The target was protein YhfA from bacteria.

Target sequence: MADKITTQWKGNMLFESDNPSGNSVLMDTSPQNGGNYDGLGPKAMMLSSLAGCSGLDIISILNKMKTSVADFKMEVVGELTEQHPKYYHSVKVDYHFYGTDLDENKIQRAVDLSVETYCGVMEMFRRFAKVETNTYFHSS

Starting nanobody, numbered sequentially along the chain: QVQLQESGGGLVQPGGSLRLSCAASGDISKYFLSGWYRQSPGKQRELVATIFSDGSTYHVYSVKGRFTISRENAKNAWYLQMNSLKPEDTGVYYCHAMDDDLEESWGQGTQVTVSS

Here is the predicted structure of the unmutated complex.
Amino acid sequence: MADKITTQWKGNMLFESDNPSGNSVLMDTSPQNGGNYDGLGPKAMMLSSLAGCSGLDIISILNKMKTSVADFKMEVVGELTEQHPKYYHSVKVDYHFYGTDLDENKIQRAVDLSVETYCGVMEMFRRFAKVETNTYFHSS
Amino acid sequence: QVQLQESGGGLVQPGGSLRLSCAASGDISKYFLSGWYRQSPGKQRELVATIFSDGSTYHVYSVKGRFTISRENAKNAWYLQMNSLKPEDTGVYYCHAMDDDLEESWGQGTQVTVSS
């Protein structure tokens, strides 16, 4: 099975890409590079995709474990190579969970299942970058 | 303590089919996930497919469209239907499960050999 997307040039440096979901995103570049910041930077979208793919796994698994959290965010830091072509050679994903009486063992297991097994974007990143993940638990 | 036993392995020609069964010695309704792993000669054990307690499934890319995992709680069993088998599918297949307390169970393994 294959997914298809169409990315359409909209003038200047602006591109619009569809998605199998029926939604779309705009991509653009900085004013220094001739754009207007009217869309997401394509390379940084890879970091957003990593977080999104992993986060969807984690929430799905937590639901199956009947375990809930009050809030959840991810912070992803990618380091680009110094030489062209510049790509992310290392990434760090920090998972932050918030709530009272968090079941840290089940939450950590859900993170591990995503990172090690189910997240396809994580697997893609491991093939070209060093990947580090950390999990943090916060009262409320 | 629940024990898992695989069956249905064997020798098959490329393009053929096999159906693996995992029989559990006790109630499997407590397992939030059940699945199959395989170990090919000279390689690490790798996930093949998972079925969760809510019926959702996951198949690794290399088997997607060819293999189908299923589960029958009433029979304390889950299965792997393997179609369009390739030599690369050769290995020892292990059933696996994890319960709500994060306790894991593994089977002893069944050999699948795909050879022309």

All structures and binding outcomes described here were computed, and none was measured in an experiment.

## Variant 1: L33F and D54S

With L33F and D54S applied, predicted binding was greatly reduced. In the starting binder, L33 in CDR1 only grazed target L113 and Y118, while D54 in CDR2 packed against target K64 and formed a salt bridge with it. The variant could not be placed reliably on the target. Serine cannot supply that charge pairing, but the effects of the two mutations could not be separated here. Neither was kept.

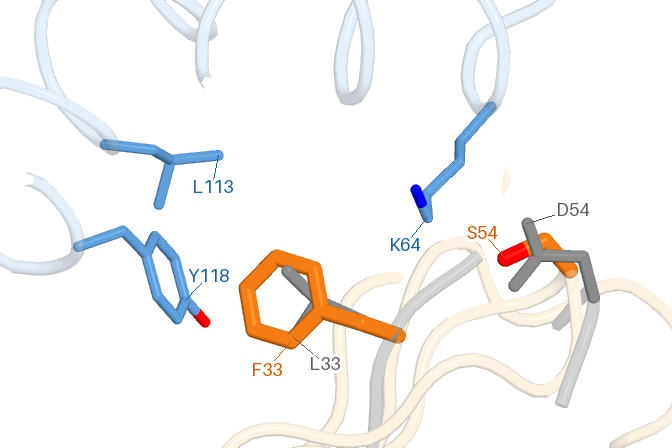
L33F and D54S near target K64, L113 and Y118, with old side chains in gray, new ones in orange and target residues in blue. The close-ups each come from a single predicted structure, whose polar contacts are dashed; the text counts only contacts that most of the models share.

## Variant 2: S53N and M98E

The binder carrying S53N and M98E was expected to outbind the starting design. In CDR2, S53 had made no lasting contact, whereas N53 hydrogen-bonded to the backbone of target K64. In CDR3, M98 had rested against target R109, and E98 formed a salt bridge with it.

Elsewhere, binder F32 gained contact with target L113, binder L47 lost contact with target T117, and binder E104 gave up its own salt bridge to R109. Either mutation, or both, could have supplied the gain. Both were carried forward.

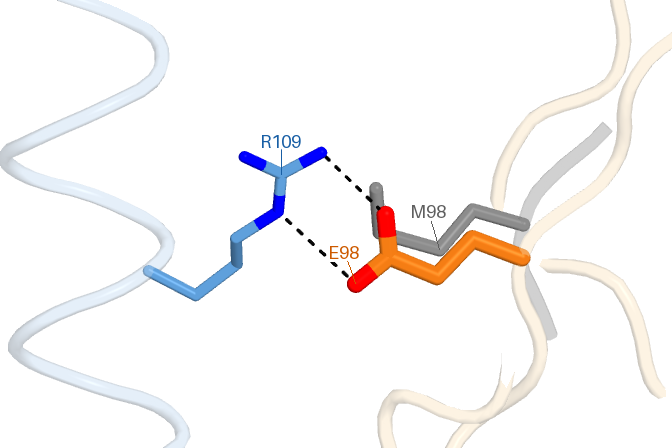
M98E beside target R109.

## Variant 3: D100M

With D100M, the computed affinity for the target rose. D100 in CDR3 had made a backbone hydrogen bond with target K106. M100 instead packed against target M65 and the loop residue K66. A flexible, nonpolar side chain probably suited the neighboring methionine and the hydrocarbon stem of the lysine. The mutation joined the best design so far.

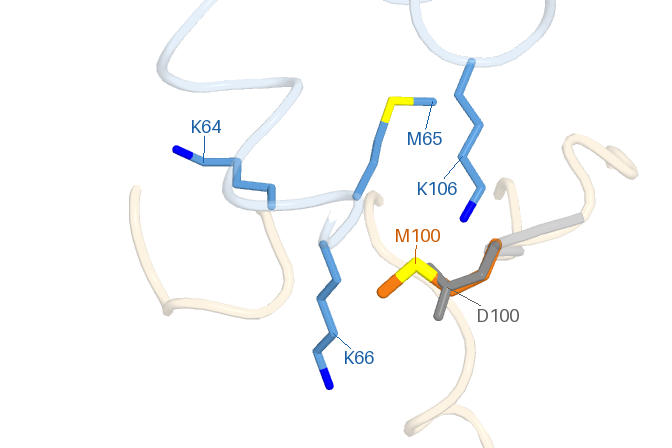
D100M among target K64, M65, K66 and K106.

## Variant 4: S56V and L102K

S56V and L102K, compared with the best design so far, were predicted to reduce affinity sharply. S56 in CDR2 had lain at the edge of target K64, and L102 in CDR3 had packed along the helical target residues N105, K106 and R109. No dependable complex emerged. Replacing that leucine with a charged residue may have spoiled the packing, although valine's share was unknown. Both mutations were dropped.

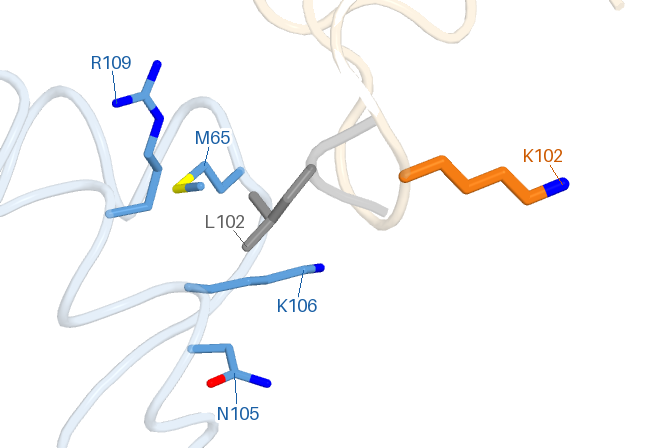
L102K near target N105, K106 and R109.

## Variant 5: F52L and Y58R

For the binder carrying F52L and Y58R, both in CDR2, modelled association was strongly disfavored relative to the best design so far. L52 still touched target K64 and Y118, as F52 had. Y58 had packed on target Y118, and R58 lay against both T117 and Y118, hydrogen-bonding to their backbone. Binder N53, however, lost its hydrogen bond to K64. The new polar contacts evidently did not offset what was given up, and the pair was discarded.

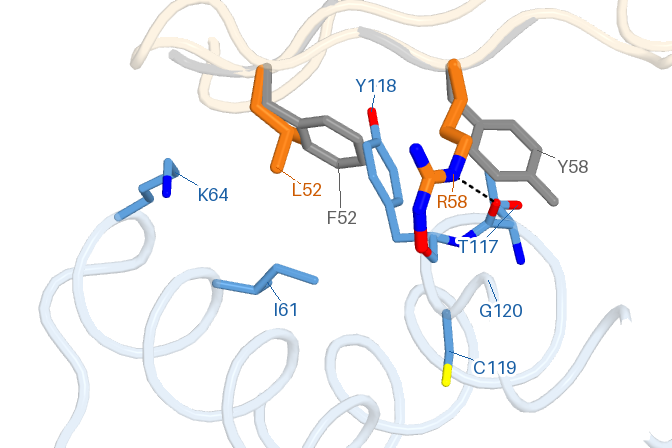
F52L and Y58R near target K64, T117 and Y118.

## Variant 6: D54Q

With D54Q applied, predicted binding was much weaker. Glutamine still packed against target K64, but the salt bridge made by aspartate was gone. This suggested that the negative charge mattered more than contact alone. D54 was retained.

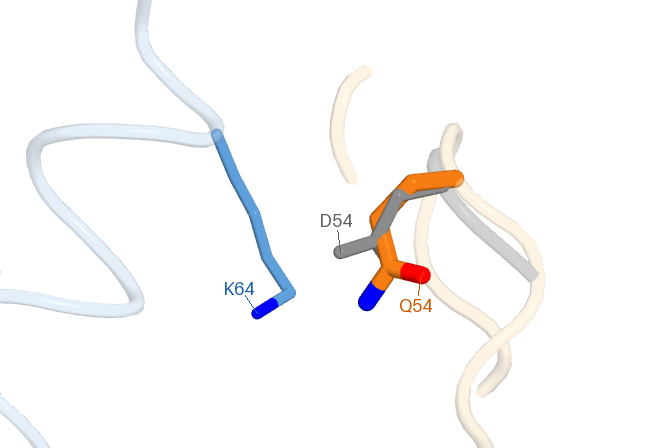
D54Q beside target K64.

## Variant 7: D54V

A binder with D54V was expected to fall far short of the best design so far. Valine offered target K64 neither a charge nor a hydrogen-bonding side chain, and no credible binding arrangement was found. Every replacement tried at position 54 had removed the acid, which pointed again to the salt bridge. Aspartate stayed.

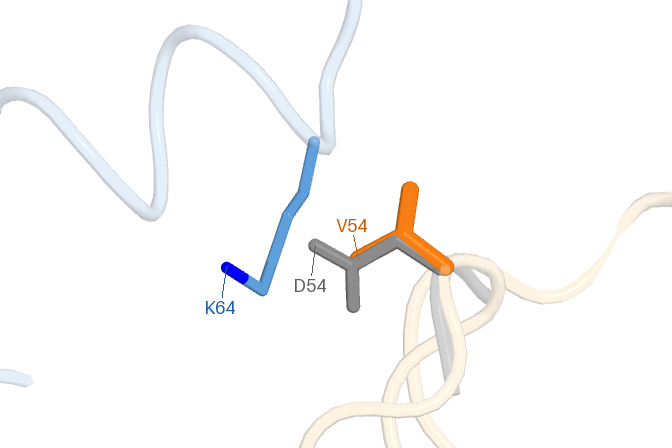
D54V beside target K64.

## Variant 8: F32V

With F32V, the computed affinity fell steeply. F32 in CDR1 had spanned target M65 and L113, which are far apart in sequence but form a shared nonpolar surface. V32 touched target K64 and M65 but no longer reached L113. Valine was probably too small to cover this patch, and it was not adopted.

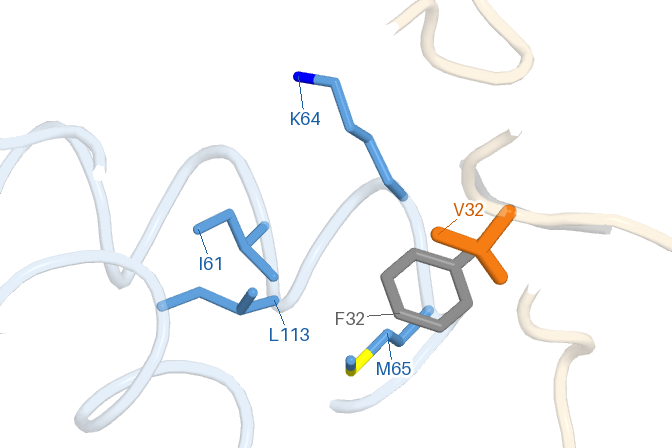
F32V among target I61, K64, M65 and L113.

## Variant 9: F52R

F52R was predicted to lower affinity greatly relative to the best design so far. The phenylalanine had packed against target K64 and Y118, while the arginine variant had no well-defined position on the target. The loss of the ring, together with a positive charge next to K64, was a plausible cause. F52 remained.

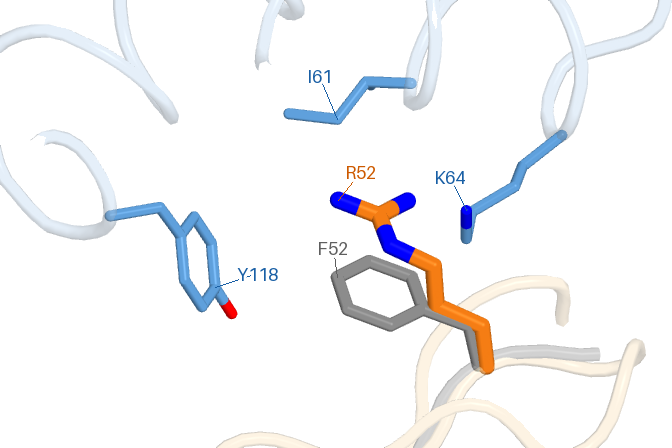
F52R near target I61, K64 and Y118.

## Variant 10: L102E

For the binder carrying L102E, predicted association was far less favorable than for the best design so far. Glutamate might have seemed a natural partner for target K106 and R109, yet the complex could not be modelled with confidence. Since lysine had also fared poorly here, albeit alongside S56V, leucine's value probably lay in packing against the nonpolar portions of these side chains. L102 was kept.

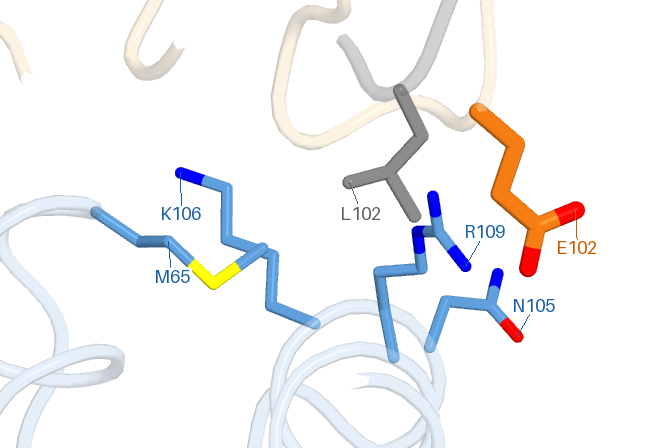
L102E near target N105, K106 and R109.

## Variant 11: L33F

With L33F applied alone, predicted binding was reduced. L33 in the best design so far packed against target L113, and F33 did the same, so the contacts did not explain the decline. The loss was milder than in variant 1, consistent with D54S having added to the damage there, although the backgrounds differed. Leucine was retained.

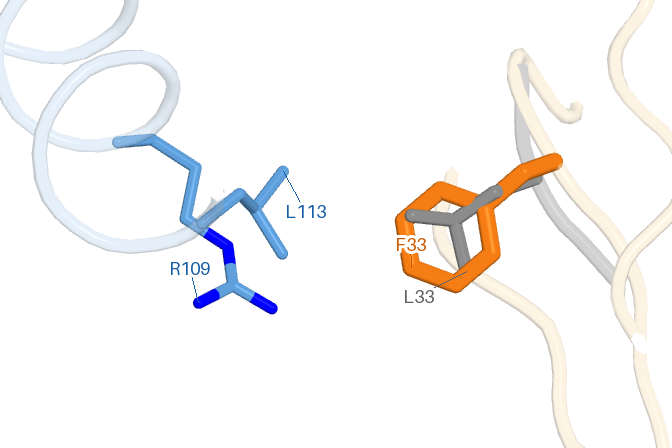
L33F near target R109 and L113.

## Variant 12: F52L

The binder with F52L alone was expected to underperform the best design so far by a wide margin. Leucine preserved the contacts with target K64 and Y118, but binder N53 lost its hydrogen bond to the K64 backbone and binder M100 lost contact with target M65. The change in shape may have shifted how the neighboring loops sat. F52L was thus enough for a large loss without Y58R, and it was dropped.

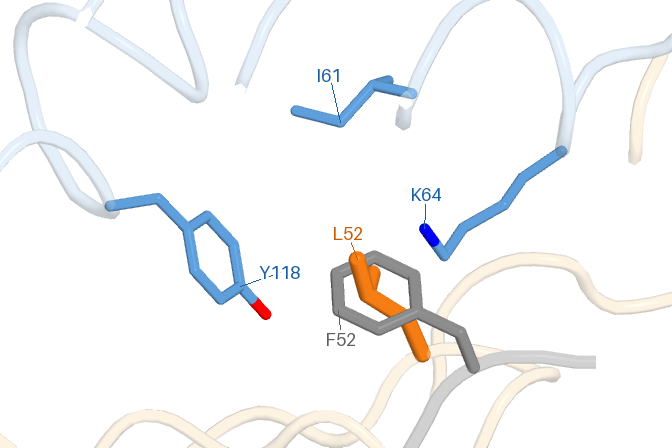
F52L near target I61, K64 and Y118.

## Variant 13: F32E

With F32E, the modelled affinity dropped sharply. The mutation put a carboxylate where the ring had covered target M65 and L113, and no reliable complex was obtained. Burying a charge against these nonpolar residues was presumably costly. F32 stayed.

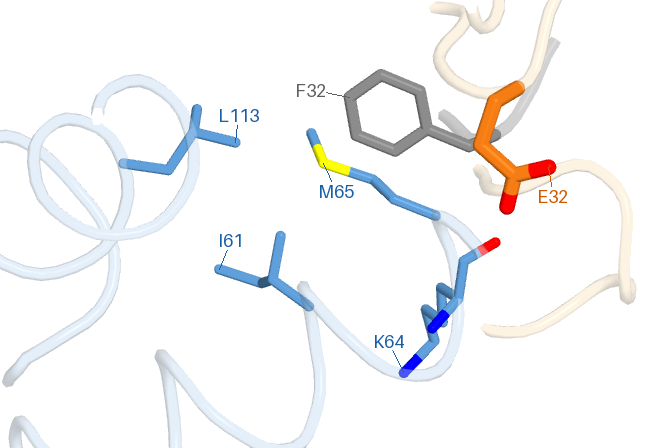
F32E among target I61, K64, M65 and L113.

## Variant 14: Y58G

Y58G, compared with the best design so far, was predicted to weaken affinity severely. Tyrosine had packed against target Y118, whereas glycine merely brushed T117 and Y118. Binder F52 picked up contacts with target I61 and L113, but binder F32 lost L113 and N53 lost its hydrogen bond to K64. Removing the ring appeared to let the binder settle into a poorer fit. The mutation was discarded.

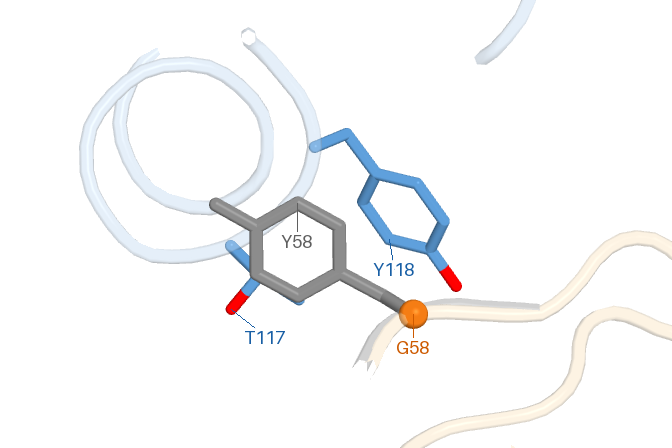
Y58G beside target T117 and Y118.

## Variant 15: F52D and Y58F

For the binder carrying F52D and Y58F, computed association was disfavored relative to the best design so far. D52 lost phenylalanine's contact with target Y118 but stayed against K64 and formed a salt bridge with it. F58 kept a ring on Y118 and also touched target T117. The decline was smaller than for the other changes at either position, perhaps because the salt bridge partly compensated and position 58 remained aromatic. Neither mutation was tested alone, and neither was kept.

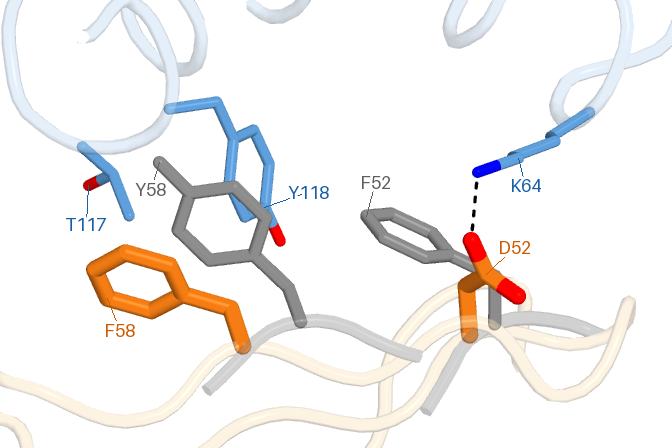
F52D and Y58F near target K64, T117 and Y118.

## Variant 16: F32K

With F32K applied, predicted binding was greatly diminished, and the variant found no convincing placement. Lysine, like glutamate, replaced the ring over target M65 and L113 with a charged group. Poor results with both charges, and with valine, suggested a need for a large hydrophobic side chain. F32 was retained.

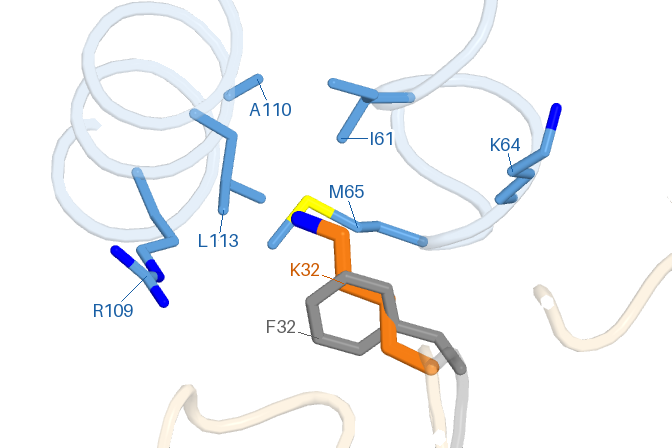
F32K near target K64, M65, R109 and L113.

## Variant 17: S56D

The binder carrying S56D was expected to outbind the best design so far. Serine had made only glancing contact with target K64, while D56 packed against it and formed a salt bridge. The existing bridge from binder D54 persisted, so the lysine was probably held more firmly between the acids. The mutation was carried forward.

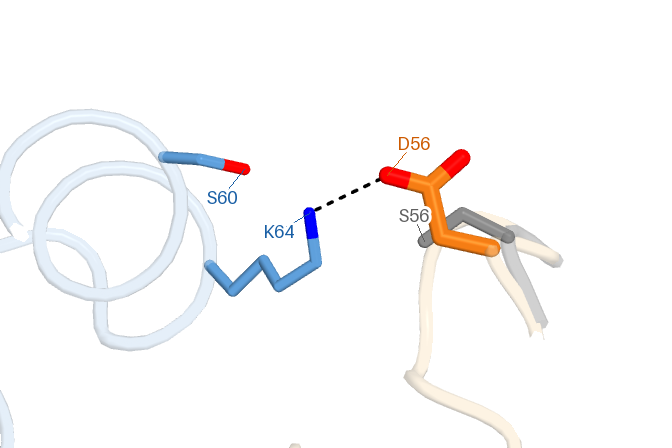
S56D near target S60 and K64.

## Variant 18: F32S and L102D

With F32S and L102D, the computed affinity fell far below that of the best design so far. Small polar residues replaced both the ring on target M65 and L113 and the leucine along target N105, K106 and R109. No trustworthy complex resulted. Either change could have been responsible, given the earlier results at these positions, and both were dropped.

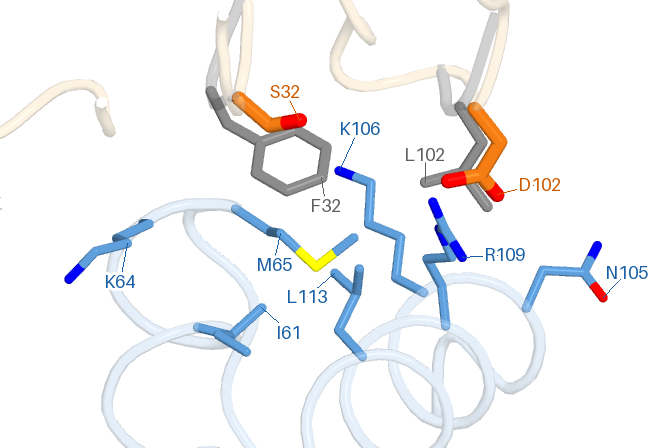
F32S and L102D near target M65, N105, K106, R109 and L113.

## The final design

The best design overall was variant 17, which carried S53N, S56D, M98E and D100M. It was predicted to bind far better than the starting nanobody, with moderate confidence in the modelled interface.

Final sequence: QVQLQESGGGLVQPGGSLRLSCAASGDISKYFLSGWYRQSPGKQRELVATIFNDGDTYHVYSVKGRFTISRENAKNAWYLQMNSLKPEDTGVYYCHAEDMDLEESWGQGTQVTVSS

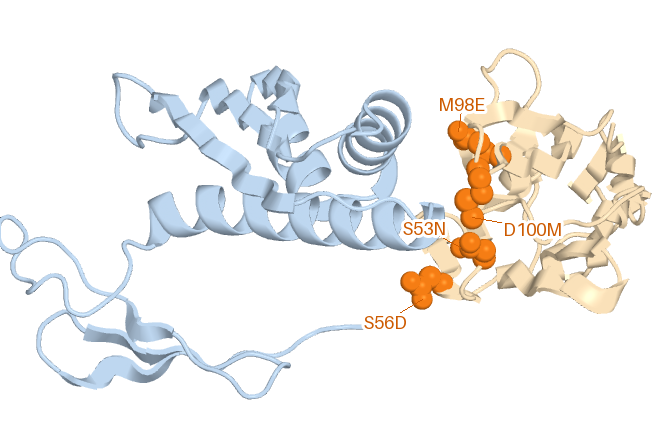
The final complex, with the target in pale blue, the binder in pale orange and the side chains that differ from the start as orange spheres.

The predictions favored a binder that met this largely helical site with both acids and hydrophobic packing. Target K64 was best served by aspartates at binder positions 54 and 56, with N53 hydrogen-bonding to its backbone. Target R109 paired with binder E98, although E98 and N53 were only tested together.

The packing favored a large hydrophobic ring at binder position 32 over target M65 and L113, leucine at 33 against L113, and methionine at 100 against M65 and K66. Binder F52 and Y58 supplied rings around target Y118, to which binder T50 hydrogen-bonded. Leucine at 102 suited target N105, K106 and R109 despite their polarity.

The predictions argued against removing the acid at 54, placing charged residues at 32 or 102, shrinking 32 or 58, enlarging 33 to phenylalanine, or replacing F52. Near this target's basic residues, an added acid was favored where it formed a salt bridge without sacrificing important nonpolar packing.